The target was an IrrE N-terminal-like domain-containing protein, or one domain of it: MFKTPYITEVNILGTKVPVTVSEWKCNQEEADGLCIDTHIYLKEVYDDYEHFRRCLTHECFHALCEILGCQLDIHMEETLAHCVSLFFTQNQLVTSGET

The starting binder was a nanobody (VHH) of 126 residues: QVQLVESGGGLVQAGGSLRLSCAVSGRTDRIYVTGWFRQAPGKEREFVAGIRIIGDRTYVADSAKGRFTISRDNAKNSVYLQMDSLKPEDTALYYCAAGKTRALYEFQDEGNVDYWGQGTQVTVSS

This is the structural model for those sequences.
């Protein structure tokens, strides 16, 4: 069991995309995460850290598409969001080592 | 441009069934939710049912719950409303609707509908 950390926004291509943690909003849509009008919604609790990362990354991909004005077919966008989220979950990419 | 074409309306006796169809065409790549609204004479247009294209999540208004079922056929780009146990108060002009929102719950508000069909009449006689 992994509790969603304090988070209010993410930076996507220089745009601050708001994040709201709302179990209710996610449950109304029967979804583990949402991106609506370039606003990300997350659950309060996930199965584990990897589940949380997949959901956040998935919604960030939707927000990225909205910011870029991409005209992807929604099935293709969903497939790509899934694939990208799996890629980041399965790999530990190099990040800045600074604190 | 998105076009919504309804069919399947008609006259039916109380207790009967009808199946409405809506063919969705044009630039559909950003349509996430489709569904049905209805408007009886002299009344406000009201939500009947909606379906989210990704995952096929459905939501049916309380007045129709247990009697109406919404579904879709992705290959035909079509959405259907199966109406069973029809009552005279179901008499209305039924509109197919589509939205760019990913939130099916918010689609109940017609302000979040982006495209409308022209409507198909359903008349339920007693």
């Amino acid at each position: 069991m992994f509790k969603t950390p304090y988070i209010t926004e993410v930076n996507i291509l220089g745009t601050k995309v708001p994040v709201t943690v709302s179990e209710w909003k996610c449950n109304q849509e029967e979804a583990d995460g949402l991106c609506i009008d370039t606003h990300i919604y997350l659950k309060e609790v996930y199965d584990d850290y990897e589940h949380f990362r997949r959901c956040l990354t998935h919604e960030c991909f939707h927000a990225l598409c909205e910011i870029l004005g991409c005209q992807l077919d929604i099935h293709m966008e969903e497939t790509l969001a899934h694939c990208v989220s799996l890629f980041f979950t399965q790999n530990q990419l190099v990040t800045s080592g600074e604190t | 441009q998105v076009q919504l074409v309804e069919s399947g309306g008609g006259l039916v006796q109380a207790g009967g069934s009808l199946r409405l169809s809506c063919a969705v065409s044009g630039r559909t790549d950003r349509i996430y939710v489709t569904g049905w609204f209805r408007q009886a004479p002299g009344k406000e247009r009201e939500f009947v049912a909606g379906i989210r294209i990704i995952g096929d999540r459905t939501y049916v208004a309380d007045s129709a719950k247990g009697r109406f079922t919404i579904s879709r056929d992705n290959a035909k780009n079509s959405v259907y409303l199966q109406m069973d146990s029809l009552k005279p108060e179901d008499t209305a002009l039924y509109y197919c609707a589509a939205g760019k929102t990913r939130a099916l719950y918010e689609f109940q508000d017609e302000g979040n509908v982006d495209y409308w069909g022209q409507g198909t009449q359903v008349t339920v006689s007693s």

The site on the target was rich in acidic side chains. Helices contributed Trp24, Lys25, Gln28, Glu29, His62, Glu66, Ile74, His75, Glu77 and Glu78, a strand supplied Cys35 and Ile36, and loops added Glu30 and the stretch from Cys70 to Asp73. Residues are numbered sequentially along each chain, without an antibody numbering scheme. All structures and binding effects described here were predicted by computation, and none was measured. Each variant was built on the running best and compared with it.

## Variant 1: positions 29 and 104

Together, p.Asp29Asn in CDR1 and p.Leu104Val in CDR3 gave a predicted gain. Binder Asp29 had made a backbone-to-backbone hydrogen bond with target Ile74, whereas Asn29 hydrogen-bonded to target Gln71. Val104 kept leucine's backbone hydrogen bond to target Glu29, and binder Tyr105 gained packing against target Trp24. Removing a negative charge near an acidic surface may have helped, but neither mutation could be credited alone. Both were carried forward.

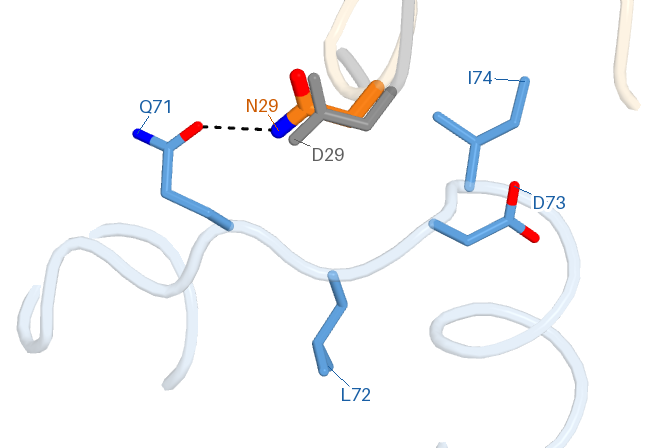
The p.Asp29Asn mutation, with the old side chain in gray, the new one in orange, and target Gln71, Leu72, Asp73 and Ile74 in blue. These views use one predicted model apiece and draw its polar contacts as dashes; only those that persist from model to model count as bonds in the text.

## Variant 2: position 103

A large predicted loss followed p.Ala103Thr in CDR3. The alanine had rested against target Glu29 and Ile36, and with threonine the binder could not be placed reliably. The space probably could not accommodate a larger, branched side chain. Ala103 stayed.

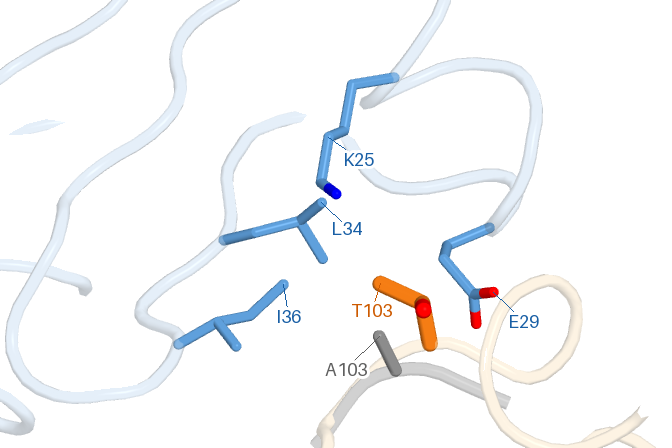
Close-up of p.Ala103Thr with target Lys25, Glu29, Leu34 and Ile36.

## Variant 3: position 30

The CDR1 mutation p.Arg30Tyr left predicted binding essentially unchanged. Tyrosine kept arginine's hydrogen bond to the backbone of target Cys70 but gave up the salt bridge with target Glu77. It packed against target Gln71, where binder Asn29 also gained packing and a hydrogen bond to the backbone. These additions may have offset the lost charge pair. The running best kept Arg30.

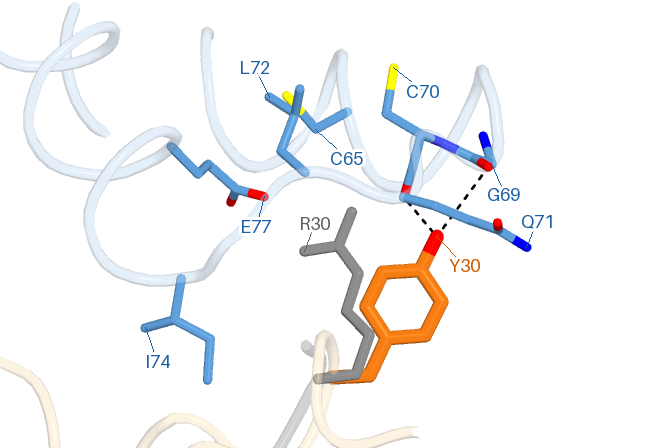
Close-up of p.Arg30Tyr with target Cys70, Gln71, Leu72 and Glu77 among the residues drawn.

## Variant 4: position 52

In CDR2, p.Arg52Tyr produced a large predicted loss. The arginine had formed a salt bridge with target Glu29 and a hydrogen bond to its backbone. No dependable binding arrangement emerged with tyrosine, whose rigid, neutral ring may have fitted this acidic patch poorly. The mutation was dropped.

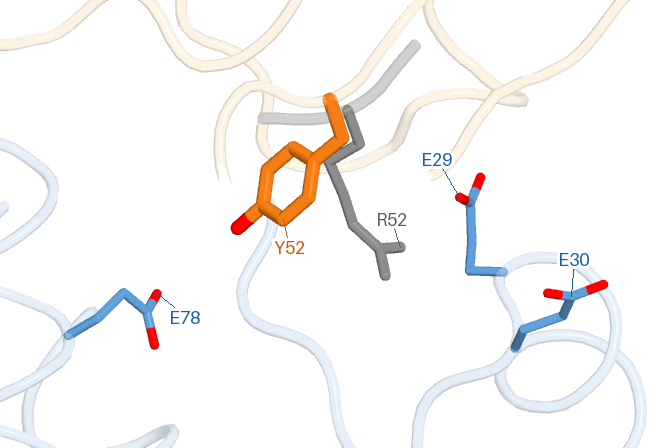
Close-up of p.Arg52Tyr with target Glu29, Glu30 and Glu78.

## Variant 5: position 53

With p.Ile53Met in CDR2 came a large predicted gain. Isoleucine had packed against target Ile74, while methionine only grazed Ile74 and His75, so its own contacts did not explain the result. The new contacts were in CDR1: binder Asn29 packed against target Asp73 and made a backbone-to-backbone hydrogen bond with Ile74, and binder Arg30 packed against target Gln71. The flexible, unbranched methionine may have let that loop settle more closely. This variant became the running best.

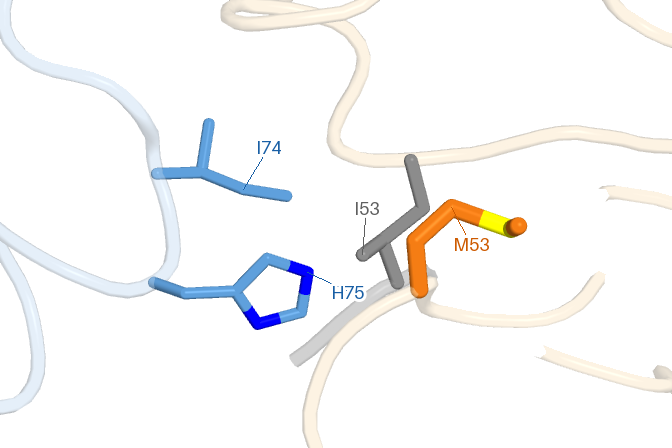
Close-up of p.Ile53Met with target Ile74 and His75.

## Variant 6: position 104

Predicted binding held steady with p.Val104Tyr in CDR3. Both residues hydrogen-bonded to target Glu29 through their backbone, which plausibly left the side chain free to vary. Binder Glu106 gained a backbone hydrogen bond to that glutamate, though this brought like charges together. Meanwhile, binder Ile54 lost its packing on target His75, and binder Arg57 lost its packing on target Glu29 and its hydrogen bond to the backbone of target Gln28. Val104 was retained.

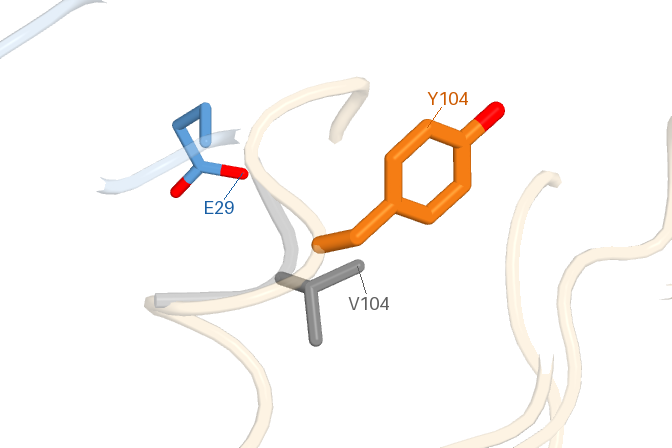
Close-up of p.Val104Tyr with target Glu29.

## Variant 7: position 32

The mutation p.Tyr32Leu in CDR1 caused a large predicted loss. Both side chains packed against target Ile74, so the contacts offered no clear explanation. A smaller aliphatic group may have filled the space less well than an aromatic ring. Leucine was not carried forward.

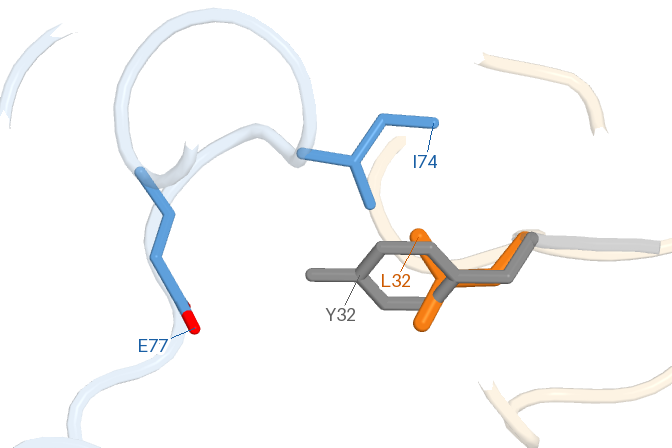
Close-up of p.Tyr32Leu with target Ile74 and Glu77.

## Variant 8: positions 103 and 105

Combining p.Ala103Asn and p.Tyr105His in CDR3 led to a large predicted loss. Binder Ala103 had packed against target Glu29, while Tyr105 had lain against target Trp24 and Gln28 and hydrogen-bonded to Glu29 through its backbone. The double mutant could not be positioned with confidence. Crowding at position 103 would fit the earlier threonine result, but this variant could not separate the two mutations. Neither was kept.

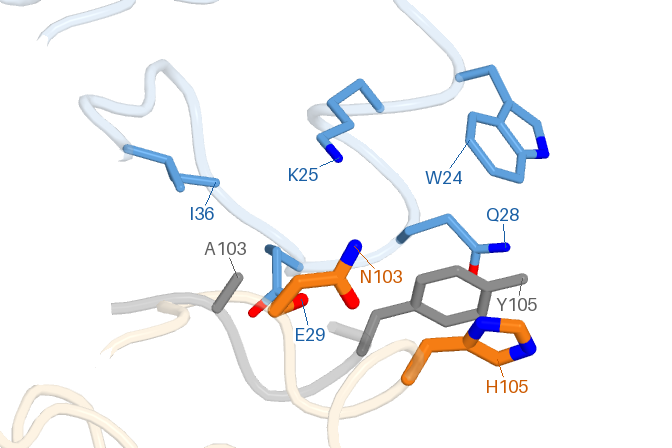
Close-up of p.Ala103Asn and p.Tyr105His with target Trp24, Lys25, Gln28, Glu29 and Ile36.

## Variant 9: position 32

For p.Tyr32Trp in CDR1, the outcome was a predicted gain. Tyrosine had packed only against target Ile74, whereas tryptophan also reached target His62 and Glu77. Its broader ring system probably filled the space between them better, consistent with the loss predicted for leucine. Trp32 joined the running best.

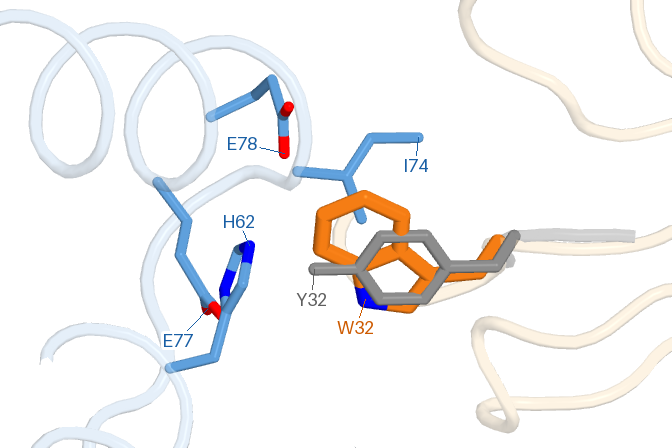
Close-up of p.Tyr32Trp with target His62, Ile74, Glu77 and Glu78.

## Variant 10: position 54

Introducing p.Ile54Gly into CDR2 brought a large predicted loss. Isoleucine had packed against target Ile74, His75 and Glu78, which glycine, lacking a side chain, hardly reached. Binder Asn29 also lost its hydrogen bonds to the backbones of target Gln71 and Ile74 and its packing on Asp73. The isoleucine's nonpolar bulk therefore seemed to support the seating of CDR1 too. Ile54 remained.

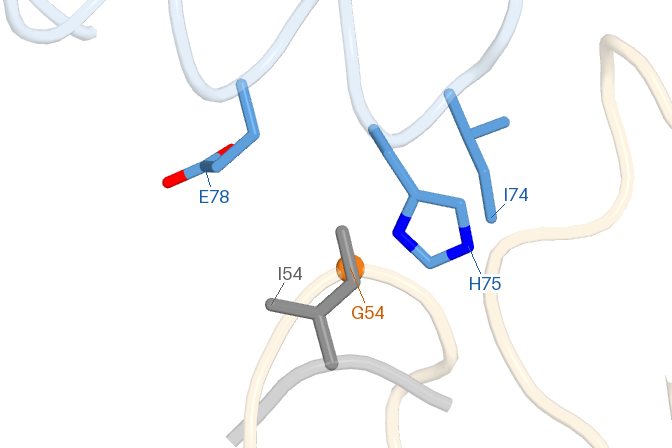
Close-up of p.Ile54Gly with target Ile74, His75 and Glu78.

## Variant 11: position 105

The CDR3 mutation p.Tyr105Phe was predicted to be neutral. Phenylalanine preserved both the packing against target Gln28 and the backbone hydrogen bond to target Glu29, suggesting that tyrosine's hydroxyl contributed little. The running best kept Tyr105.

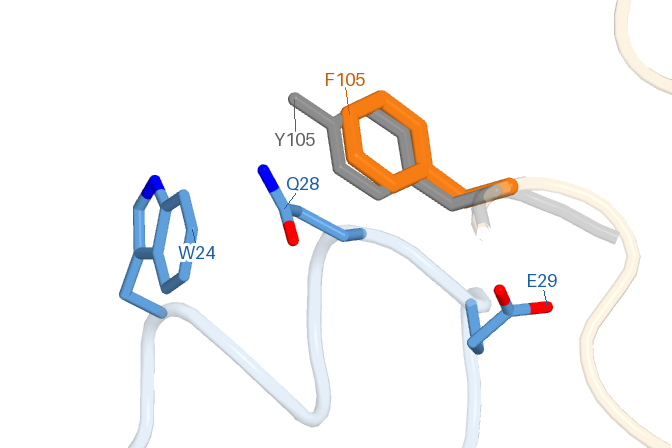
Close-up of p.Tyr105Phe with target Trp24, Gln28 and Glu29.

## Variant 12: position 105

A large predicted loss accompanied p.Tyr105Pro in CDR3. Proline packed against target Glu29 but lost both tyrosine's backbone hydrogen bond to it and the packing on target Gln28. Binder Ala103 also lost its packing on that glutamate, and binder Glu106 came close to its like charge. Proline has no backbone NH to donate and restricts loop shape, either of which could have contributed. It was discarded.

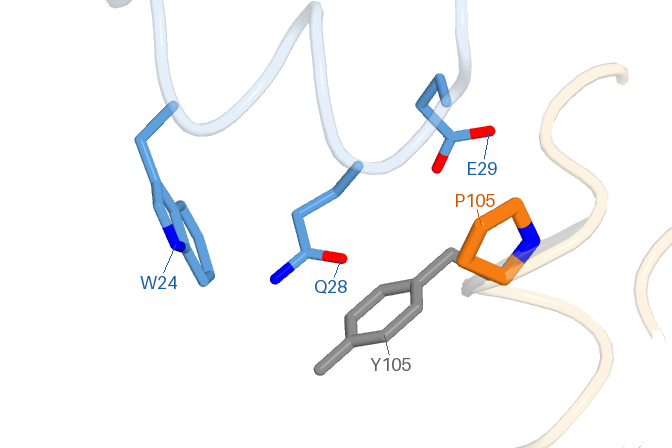
Close-up of p.Tyr105Pro with target Trp24, Gln28 and Glu29.

## Variant 13: positions 32 and 104

Restoring two starting residues, through p.Trp32Tyr in CDR1 and p.Val104Leu in CDR3, resulted in a predicted loss. Tyrosine kept the packing against target Ile74 but no longer reached His62 or Glu77. Leucine preserved the backbone hydrogen bond to target Glu29. Binder Arg52 regained its salt bridge and hydrogen bond with that glutamate, while binder Arg57 and Ala103 stopped packing against it. Variant 9 suggested that removing tryptophan could account for the loss, though leucine's share was unresolved. Trp32 and Val104 stayed.

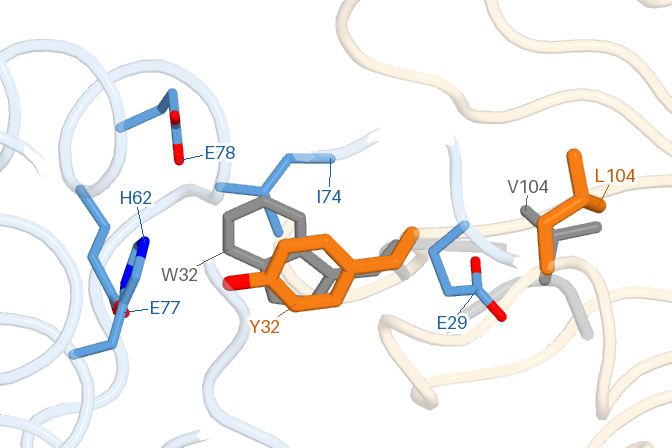
Close-up of p.Trp32Tyr and p.Val104Leu with target Glu29, His62, Ile74, Glu77 and Glu78.

## Variant 14: position 102

In CDR3, p.Arg102Tyr gave a large predicted loss. Arginine had formed salt bridges with target Glu66 and Glu77, hydrogen-bonded to target His62 and the backbone of Cys35, and packed against His62. Tyrosine only packed against target Leu34. Binder Trp32 also lost its packing on target Glu77, as did binder Ala103 on target Ile36, although binder Arg52 re-engaged target Glu29. A neutral ring apparently could not replace a long, positive side chain with several hydrogen-bond donors. Arg102 was retained.

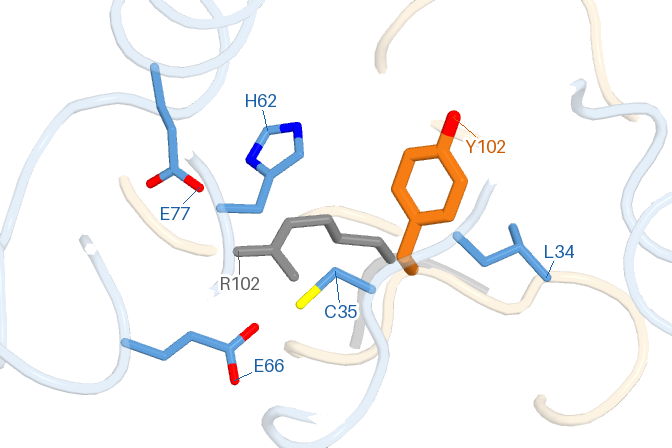
Close-up of p.Arg102Tyr with target Leu34, Cys35, His62, Glu66 and Glu77.

## Variant 15: position 32

The result of p.Trp32Arg in CDR1 was a predicted loss. Arginine still packed against target Ile74 and added a salt bridge with Glu77, but gave up tryptophan's packing on His62 and Glu77. Binder Asn29 lost its hydrogen bond to the backbone of target Gln71, while binder Arg52 gained one to the backbone of target Glu29. Broad aromatic packing seemed to be worth more here than a charge pair, and Trp32 stayed.

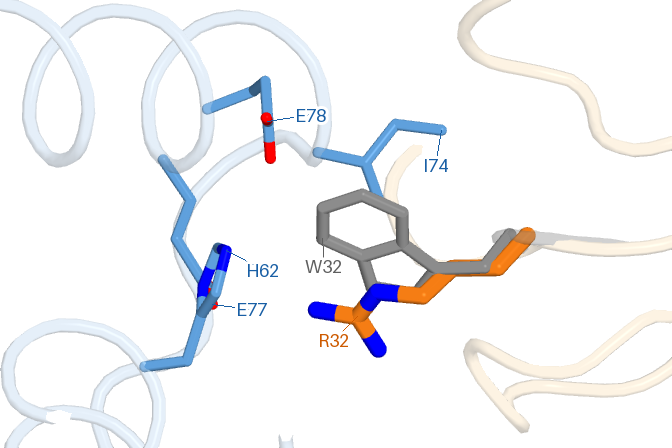
Close-up of p.Trp32Arg with target His62, Ile74, Glu77 and Glu78.

## Variant 16: position 105

On its own, p.Tyr105His in CDR3 made no appreciable difference to predicted binding. Histidine kept the packing against target Gln28 and the backbone hydrogen bond to target Glu29, and added a hydrogen bond to Gln28. This tolerance pointed to p.Ala103Asn as the likelier cause of the loss in variant 8, although the running best had changed in between. Tyr105 was kept.

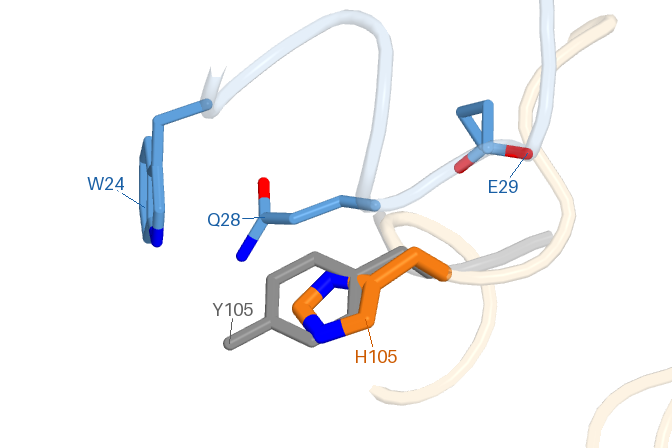
Close-up of p.Tyr105His with target Trp24, Gln28 and Glu29.

## The final design

The best design overall was variant 9, carrying p.Asp29Asn, p.Tyr32Trp, p.Ile53Met and p.Leu104Val. It showed a large predicted gain over the starting nanobody, and its interface was modelled with confidence.

Final sequence: QVQLVESGGGLVQAGGSLRLSCAVSGRTNRIWVTGWFRQAPGKEREFVAGIRMIGDRTYVADSAKGRFTISRDNAKNSVYLQMDSLKPEDTALYYCAAGKTRAVYEFQDEGNVDYWGQGTQVTVSS

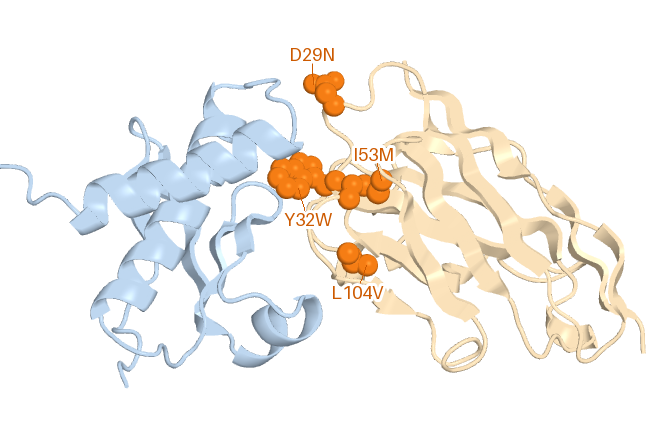
The whole final complex, with the target in pale blue, the binder in pale orange and the side chains that differ from the start as orange spheres.

## What the target wanted from a binder

The predictions favored a binder that paired positive charge with the target's glutamates and packed around target Ile74. Binder Arg102 linked target Glu66, Glu77, His62 and Cys35, and tyrosine was a poor substitute. The same held for Arg52, even though its contacts with target Glu29 came and went. Binder Arg57 and Glu106 formed salt bridges with target Glu30 and Lys25, respectively, but were never varied.

Around target Ile74, the predictions favored a broad aromatic ring at binder position 32, ideally tryptophan, and nonpolar bulk such as isoleucine at 54. Methionine was preferred to isoleucine at 53, apparently for an indirect reason. Binder Asn29 made hydrogen bonds along the neighboring target backbone, though its benefit was never separated from that of Val104.

Beside target Gln28 and Glu29, the favored pattern was a small alanine at binder position 103 and available backbone hydrogen bonds at 104 and 105. Position 104 accepted valine or tyrosine, 105 accepted tyrosine, phenylalanine or histidine, and in CDR1 position 30 accepted arginine or tyrosine. The predictions argued against enlarging residue 103, replacing Arg52 or Arg102 with tyrosine, and placing glycine at 54, proline at 105, or leucine or arginine at 32.